Nanobody edits against a CdiI immunity protein domain

The target is a CdiI immunity protein domain-containing protein from Gammaproteobacteria: MKDFINIHDYIISSEIVGDWDGQEEEVTDRINSMIHQAYNMFPEDVSTESAEKLFDELWAAVAGQEFVIEAEYDELESWLDTFVRQKLDEIEYD

The starting nanobody, numbered sequentially along its chain: QVQLQESGGGLVQAGGSLRLSCAASGSLFNVRWMGWYRQAPGKEREFVAAIFRDGSTLYADSVKGRFTISRDNAKNTVYLQMNSLKPEDTAVYYCAVFIRRGGLYLYWGQGTQVTVSS

The two are predicted to dock like this:
């Protein structure tokens, strides 16, 4: 289940993050770090559909948002932990 | 390769309502979500709402209960119904579309001004 999720479909290159005045690689690295953290938080029996939906929701939440580059790594980690926990609870309730 | 056109912005009194539209055209393959963001002068761009392929929605806490996002799949158009508007909702509202087509692609509209007067 989790092993059938191709995380590389969600790892990005710097051209998709938009114009960040030279910070595109750092923003890319931070987003990819968040994708890896979310993946590691998935239960082993998570469906591909549920995982893809969570990644889609994460992207909507972080798109164009300056907190991605402005936060410290531990602040991003904490924010993401809260986000993923809430979304996994919603998936299980469904 | 994707064009987004927002409409429906304008001036409204506090407590009023507006309905925004965003029509998407171009190479619309495997659209994952469409959404709304806003930016007030001197402030950072803020997530407002998104609607996903499965019809589910996500809202910023500041608009939950007042704003409703909806979609017409046949027209590739997303709507934002904004009720109980407050002066702090004043901003340029931007439409976005997120596409997965071998890679990931994020497209932005040019924005529509919403002004809420006291």
């Amino acid at each position: 289940m989790k092993d059938f999720i191709n995380i590389h479909d969600y790892i990005i290159s710097s051209e998709i993050v938009g114009d960040w005045d030279g910070q595109e690689e750092e923003v890319t690295d931070r987003i990819n770090s968040m994708i890896h953290q979310a993946y590691n938080m998935f239960p082993e029996d998570v469906s591909t559909e549920s995982a893809e939906k969570l990644f889609d929701e994460l992207w909507a939440a972080v798109a164009g948002q300056e907190f991605v580059i402005e936060a410290e790594y531990d602040e991003l980690e904490s924010w993401l932990d809260t986000f993923v926990r809430q979304k996994l609870d919603e998936i299980e309730y469904d | 390769q994707v064009q987004l056109q927002e409409s429906g912005g304008g001036l409204v009194q506090a407590g009023g309502s507006l309905r925004l539209s965003c029509a998407a055209s171009g190479s619309l393959f495997n659209v994952r979500w469409m959404g709304w963001y806003r930016q007030a002068p001197g402030k950072e761009r803020e997530f407002v709402a998104a609607i996903f392929r499965d019809g589910s929605t996500l809202y910023a806490d500041s608009v939950k209960g007042r704003f409703t996002i909806s979609r017409d799949n046949a027209k590739n158009t997303v709507y934002l119904q904004m009720n109980s508007l407050k002066p702090e909702d004043t901003a340029v509202y931007y439409c976005a579309v997120f596409i997965r087509r071998g890679g990931l692609y994020l497209y932005w509209g040019q924005g529509t001004q919403v002004t809420v007067s006291s």

All structures here are computed models of the binder with its target, and all binding outcomes are predictions, not measurements.

1. What happens when the binder takes R to E at position 32 in CDR1, with D to N at 54 and L to Y at 58 in CDR2? The design is predicted to bind far worse, and no reliable pose emerges. R32 forms salt bridges with the target's E52 and D56, which a glutamate would likely repel, while N54 gives up the charge that pairs with the target's K53. The starting sequence remains the template, the best design so far and the base for further edits.

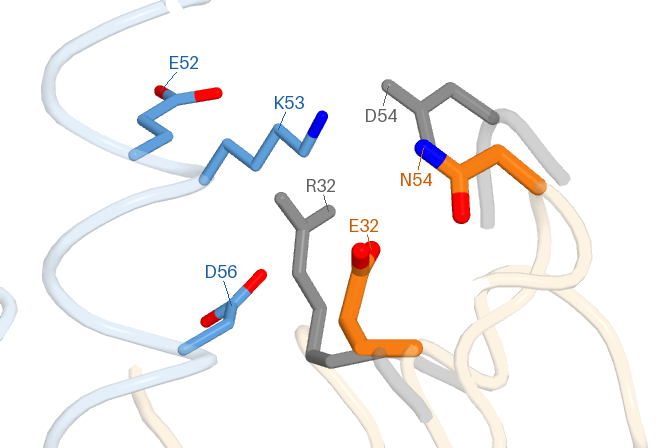
R to E at 32 and D to N at 54 near the target's E52, K53 and D56, with old side chains gray, new ones orange and target residues blue. In every panel, a dashed line is a polar contact in that particular model; a bond that most other predictions lack is treated as absent in the text.

2. How does the binder fare with W to F at position 33 in CDR1, plus F to Y at 98 and L to I at 104 in CDR3? It is predicted to bind worse, so the template stays. F33 loses the hydrogen bond to the backbone of the target's D56 and the contact with A63. Y98 still rests on the target's W59, but I104 keeps only I12 and I16, letting go of Y10 and W59. Any of these edits could contribute.

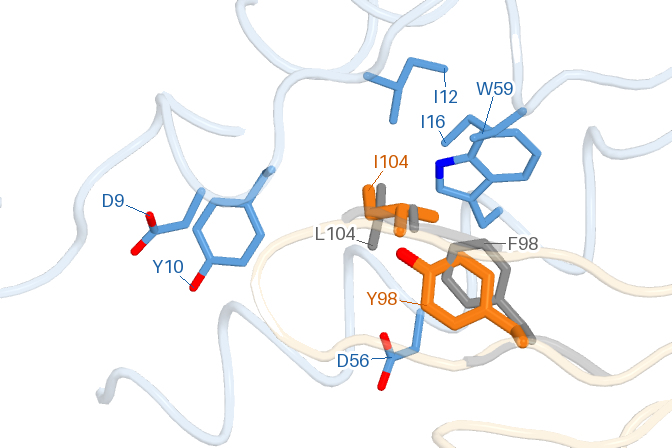
L to I at 104 and F to Y at 98, with the target's Y10, I12, I16 and W59.

3. What does F to N at position 98 do alone? Predicted binding is worse, and the edit is dropped. F98 lies against the target's W59, whereas the small, polar N98 finds no lasting partner, suggesting that W59 favors a nonpolar neighbor. Nearby, the binder's R100 loses its salt bridge to D9, and Y105 replaces L104 against the target's I16.

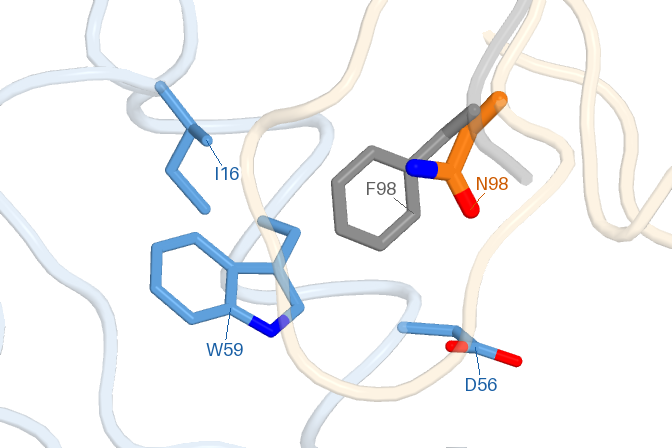
F to N at 98, with the target's I16, D56 and W59.

4. What about F to Y at position 52, D to G at 54 and S to P at 56, all in CDR2? This design is predicted to bind far worse and is set aside without a dependable pose. In the template, F52 covers the target's D56, E57 and A60, while D54 and S56 both engage K53. Glycine and proline cannot supply those polar side-chain contacts and may reshape the loop.

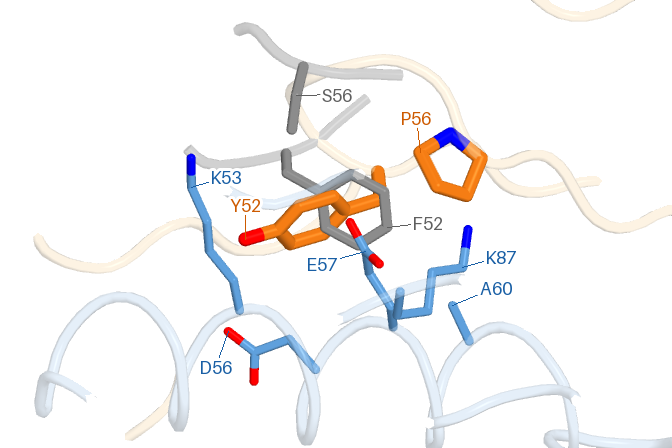
F to Y at 52 and S to P at 56, with the target's K53, D56, E57 and A60.

5. Where do S to R at position 56, F to V at 98 and R to F at 100 lead? They lead to far worse predicted binding and an uncertain pose, so none is kept. The binder's R100 pairs with the target's acidic D9 and E52 and hydrogen-bonds to Y10, roles that a phenyl ring cannot fill. Valine also offers W59 less surface, though the edits cannot be judged separately.

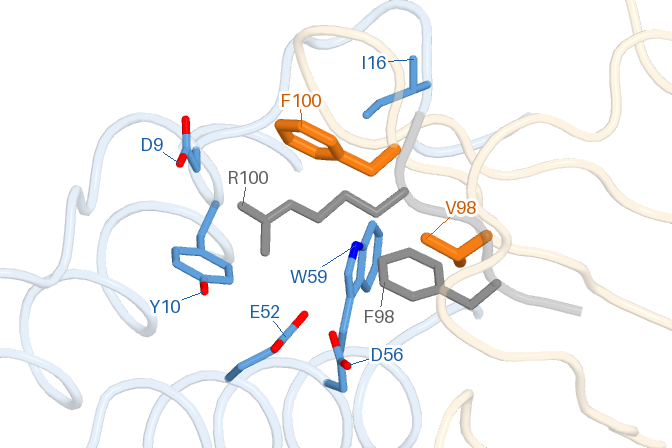
R to F at 100 and F to V at 98, with the target's D9, Y10, E52 and W59.

6. What is the effect of F to K at position 52, R to K at 100 and L to K at 104? The binder is predicted to bind far worse, with no settled placement, and the template stands. K100 preserves the charge, but the other lysines replace nonpolar side chains. Putting a charge where L104 meets the target's Y10, I12, I16 and W59 is plausibly costly.

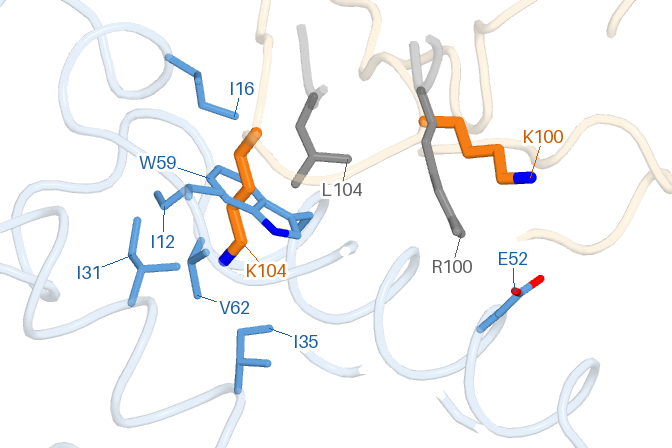
L to K at 104 and R to K at 100, laid onto the template's pose, with the target's I12, I16, E52 and W59.

7. How does L to S at position 58 play out alone? The design is predicted to bind better and becomes the template. L58 only grazes the target's E57 and K87, S58 makes no lasting contact, and the binder's L104 slips off I16. These contacts do not explain the gain.

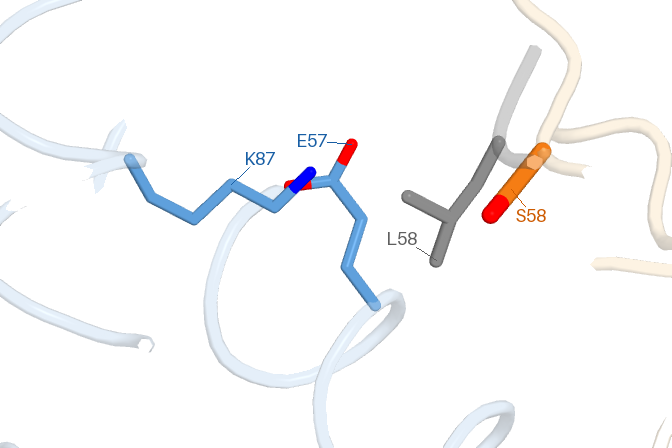
L to S at 58, with the target's E57 and K87.

8. What follows from F to I at position 52 with R to I at 100? Predicted binding is far worse, the pose is unresolved, and both edits are discarded. Isoleucine lacks the flat face that F52 now lays across the target's K53, D56, E57 and A60. It also cannot reproduce R100's hydrogen bond to Y10 or salt bridge to E52.

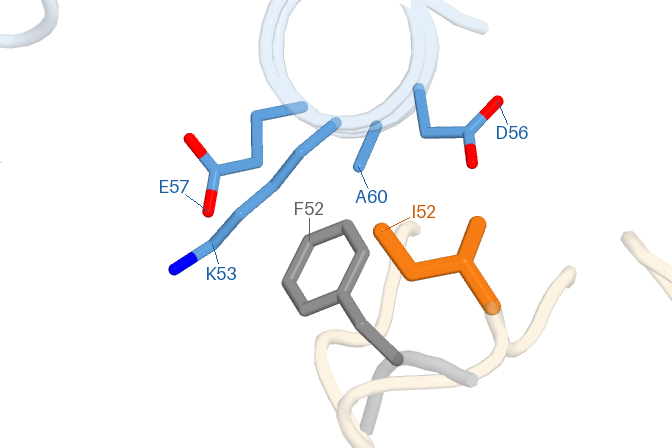
F to I at 52, with the target's K53, D56, E57 and A60.

9. What comes of S to R at position 56 with Y to R at 105 in CDR3? The pair is predicted to bind far worse and is dropped, with no trustworthy pose to inspect. The binder's S56 hydrogen-bonds to the target's K53, and Y105 merely brushes I16. These modest contacts do not account for so large a fall.

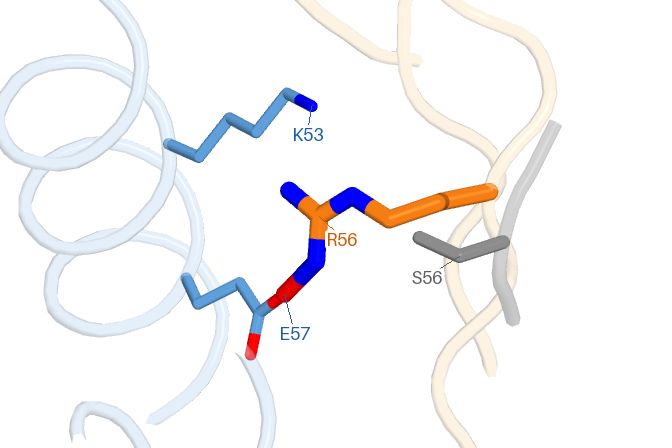
S to R at 56, with the target's K53 and E57.

10. How does CDR3 respond to R to Y at position 100, L to T at 104 and L to R at 106? The design is predicted to bind far worse, lacks a clear pose and is not kept. Y100 has no charge for the target's E52, and T104 offers less nonpolar surface to Y10, I12 and W59. L106 only skims the target's I16 and A63, so its part is hard to judge.

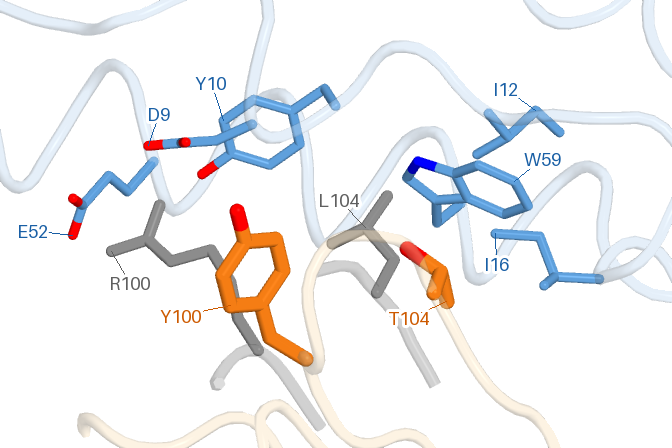
L to T at 104 and R to Y at 100, with the target's Y10, I12, E52 and W59.

11. What does F to W at position 52 do by itself? It makes predicted binding far worse and leaves no convincing pose, so F52 stays. Tryptophan is still aromatic, but its larger ring system may not fit against the target helix bearing K53, D56, E57 and A60.

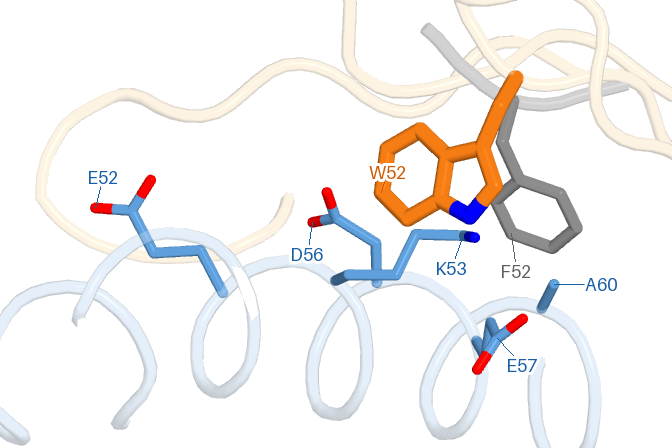
F to W at 52, laid onto the template's pose, with the target's K53, D56, E57 and A60.

12. What about W to F at position 33 with Y to F at 105? The design is predicted to bind about as well as the template, which is retained. F33 gives up the hydrogen bond to the backbone of the target's D56 but still sits against D56, W59 and A60. F105 loses only a faint touch on I16. Here, packing at 33 seems to matter more than the hydrogen bond.

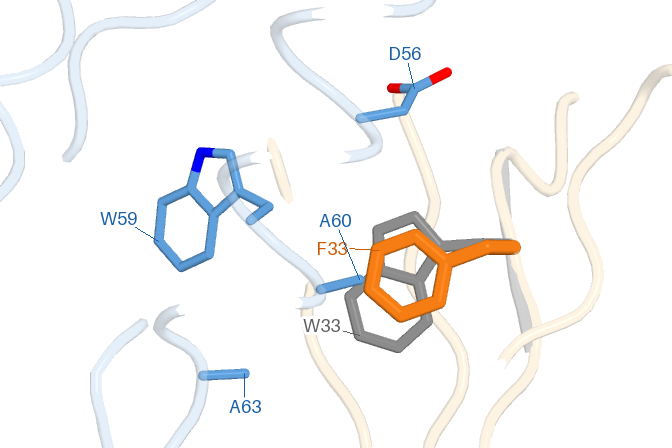
W to F at 33, with the target's D56, W59, A60 and A63.

13. How do S to R at position 56, R to D at 101 in CDR3 and L to Y at 104 work together? The design is predicted to bind better and becomes the template. R56 trades a hydrogen bond to the target's K53 for a salt bridge to E57 and packs against both, despite sharing K53's charge. Y104 meets the target's Y10, I12 and W59 as leucine does, perhaps more fully, while neither residue at 101 holds a contact. No edit can claim sole credit, and R56 also appears in designs 5 and 9, so context seems to matter.

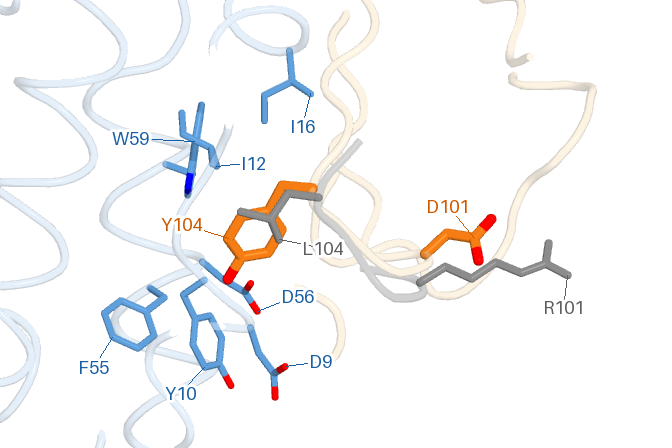
L to Y at 104 and R to D at 101, with the target's Y10, I12, I16 and W59.

14. What happens with F to G at position 52? The binder is predicted to bind far worse, without a definite pose, and the edit is dropped. Glycine removes the entire side chain that covers the target's D56, E57 and A60, probably leaving a gap and loosening CDR2.

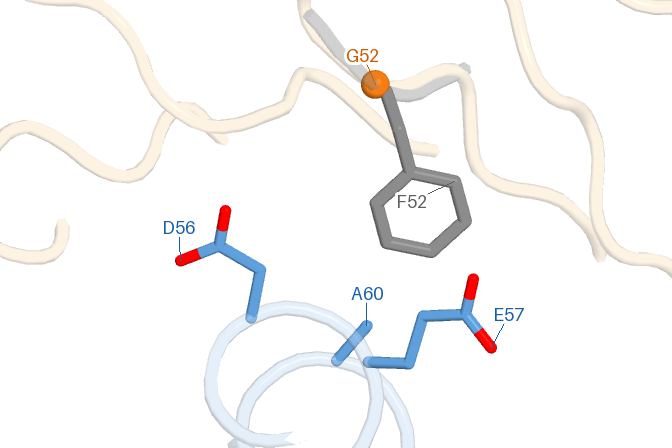
F to G at 52, with the target's D56, E57 and A60.

15. And F to H at position 52? Predicted binding is again far worse and the pose doubtful, so the template holds. Histidine offers the target's D56, E57 and A60 a smaller, more polar ring. Alongside the tryptophan and glycine results, this suggests a need for both the size and the nonpolar face of phenylalanine.

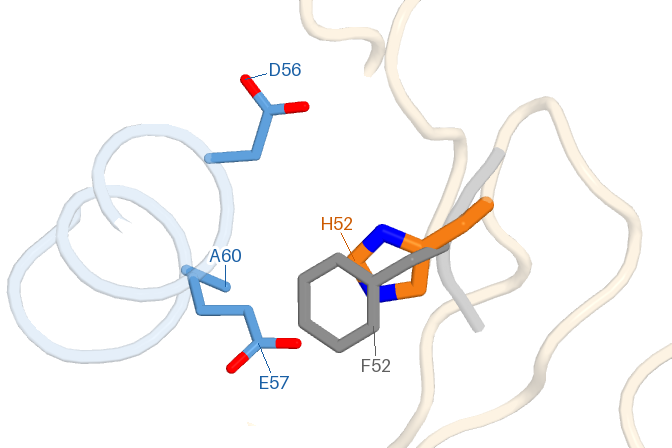
F to H at 52, with the target's D56, E57 and A60.

16. What results from R to Y at position 32, W to L at 33 and F to E at 52? The design is predicted to bind far worse, finds no credible pose and is discarded. Y32 cannot form salt bridges with the target's E52 and D56, and L33 has no ring to lay on W59 and A60. The new glutamate would likely face repulsion from the target's D56 and E57.

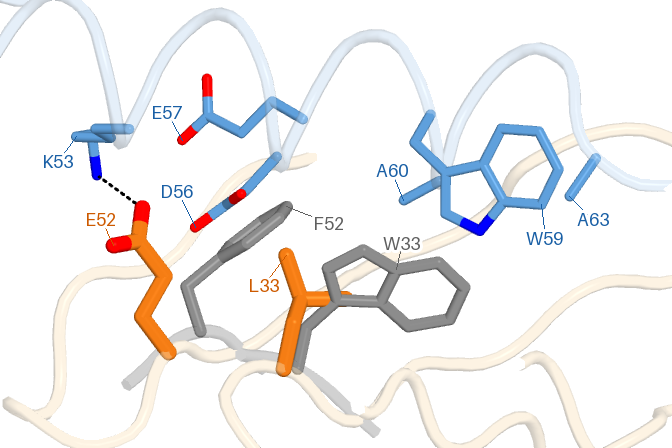
W to L at 33 and F to E at 52, with the target's D56, E57, W59 and A60.

17. What do A to P at position 50 in CDR2 and Y to R at 105 do? They give a design that is predicted to bind better and becomes the template. P50 packs against the target's A60, which alanine hardly reaches, and R105 rests on I16, where tyrosine has no lasting contact. The binder's R56 also no longer sits near the like charge of K53. Closer packing may help, but neither edit is isolated, and R105 is also part of design 9, with its different background.

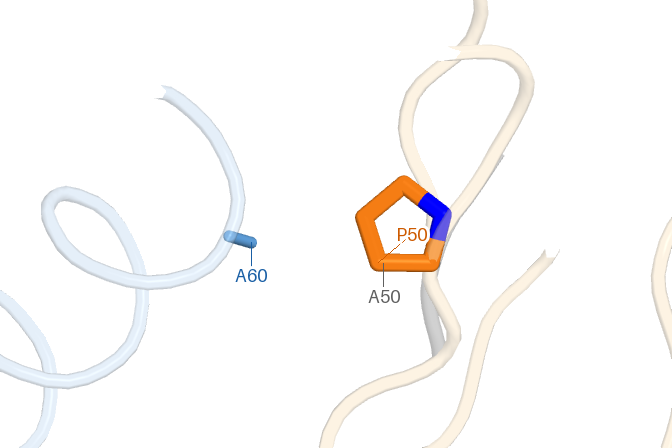
A to P at 50, with the target's A60.

18. How does W to Y at position 33 fare? It is predicted to bind far worse and is not kept. Y33 stays on the target's W59 and A60 but loses both the hydrogen bond and the packing at D56. The binder's D54 stops packing on K53, though it also leaves the like-charged D94, and its framework E44 nears the target's acidic E66. Since F33 keeps the D56 packing in design 12, the added hydroxyl may be what disturbs the fit.

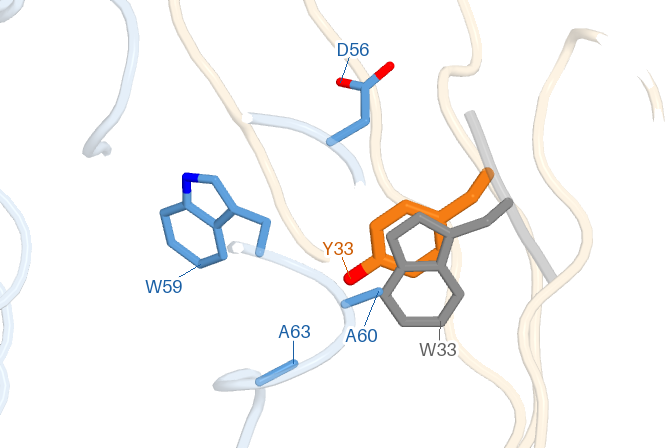
W to Y at 33, with the target's D56, W59, A60 and A63.

The best overall is design 17, which carries P50, R56, S58, D101, Y104 and R105 and is predicted to bind far better than the start: QVQLQESGGGLVQAGGSLRLSCAASGSLFNVRWMGWYRQAPGKEREFVAPIFRDGRTSYADSVKGRFTISRDNAKNTVYLQMNSLKPEDTAVYYCAVFIRDGGYRLYWGQGTQVTVSS

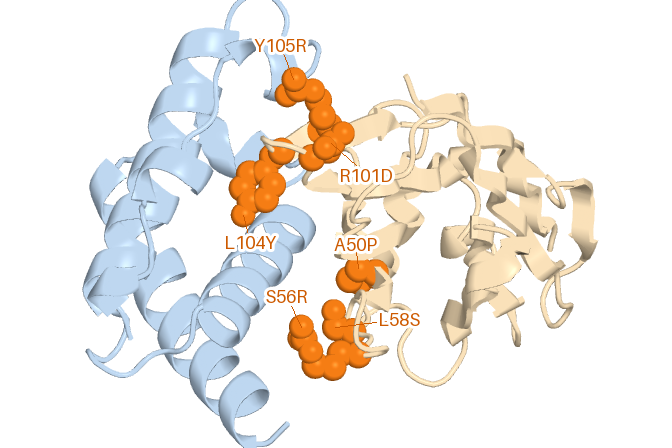
The final complex, with the target pale blue, the binder pale orange and side chains that differ from the start as orange spheres.

What does this target want from a binder? The predictions favor close, largely aromatic packing on its helix from D56 to A60. The clearest need is phenylalanine at binder position 52, where W, G and H each fare far worse. Position 33 suits tryptophan and appears to tolerate phenylalanine, while F98 covers the target's W59. Leucine or tyrosine at 104 fits the nonpolar patch of Y10, I12 and W59. In the best design, P50 and R105 add packing on the target's A60 and I16, and framework residues Y37, R45, F47 and W108 meet its A60, A63 and Q65.

Around this core, the predictions favor matched charges and hydrogen bonds, although these positions are only tested in combination: binder R32 with the target's E52 and D56, binder D54 with K53, binder R56 with E57, and binder R100 with Y10 and the backbone of D9. They argue against replacing F52 or placing tyrosine at 33 or asparagine at 98 and, less certainly, against small polar or charged side chains at 104 and acids facing the target's acidic helix.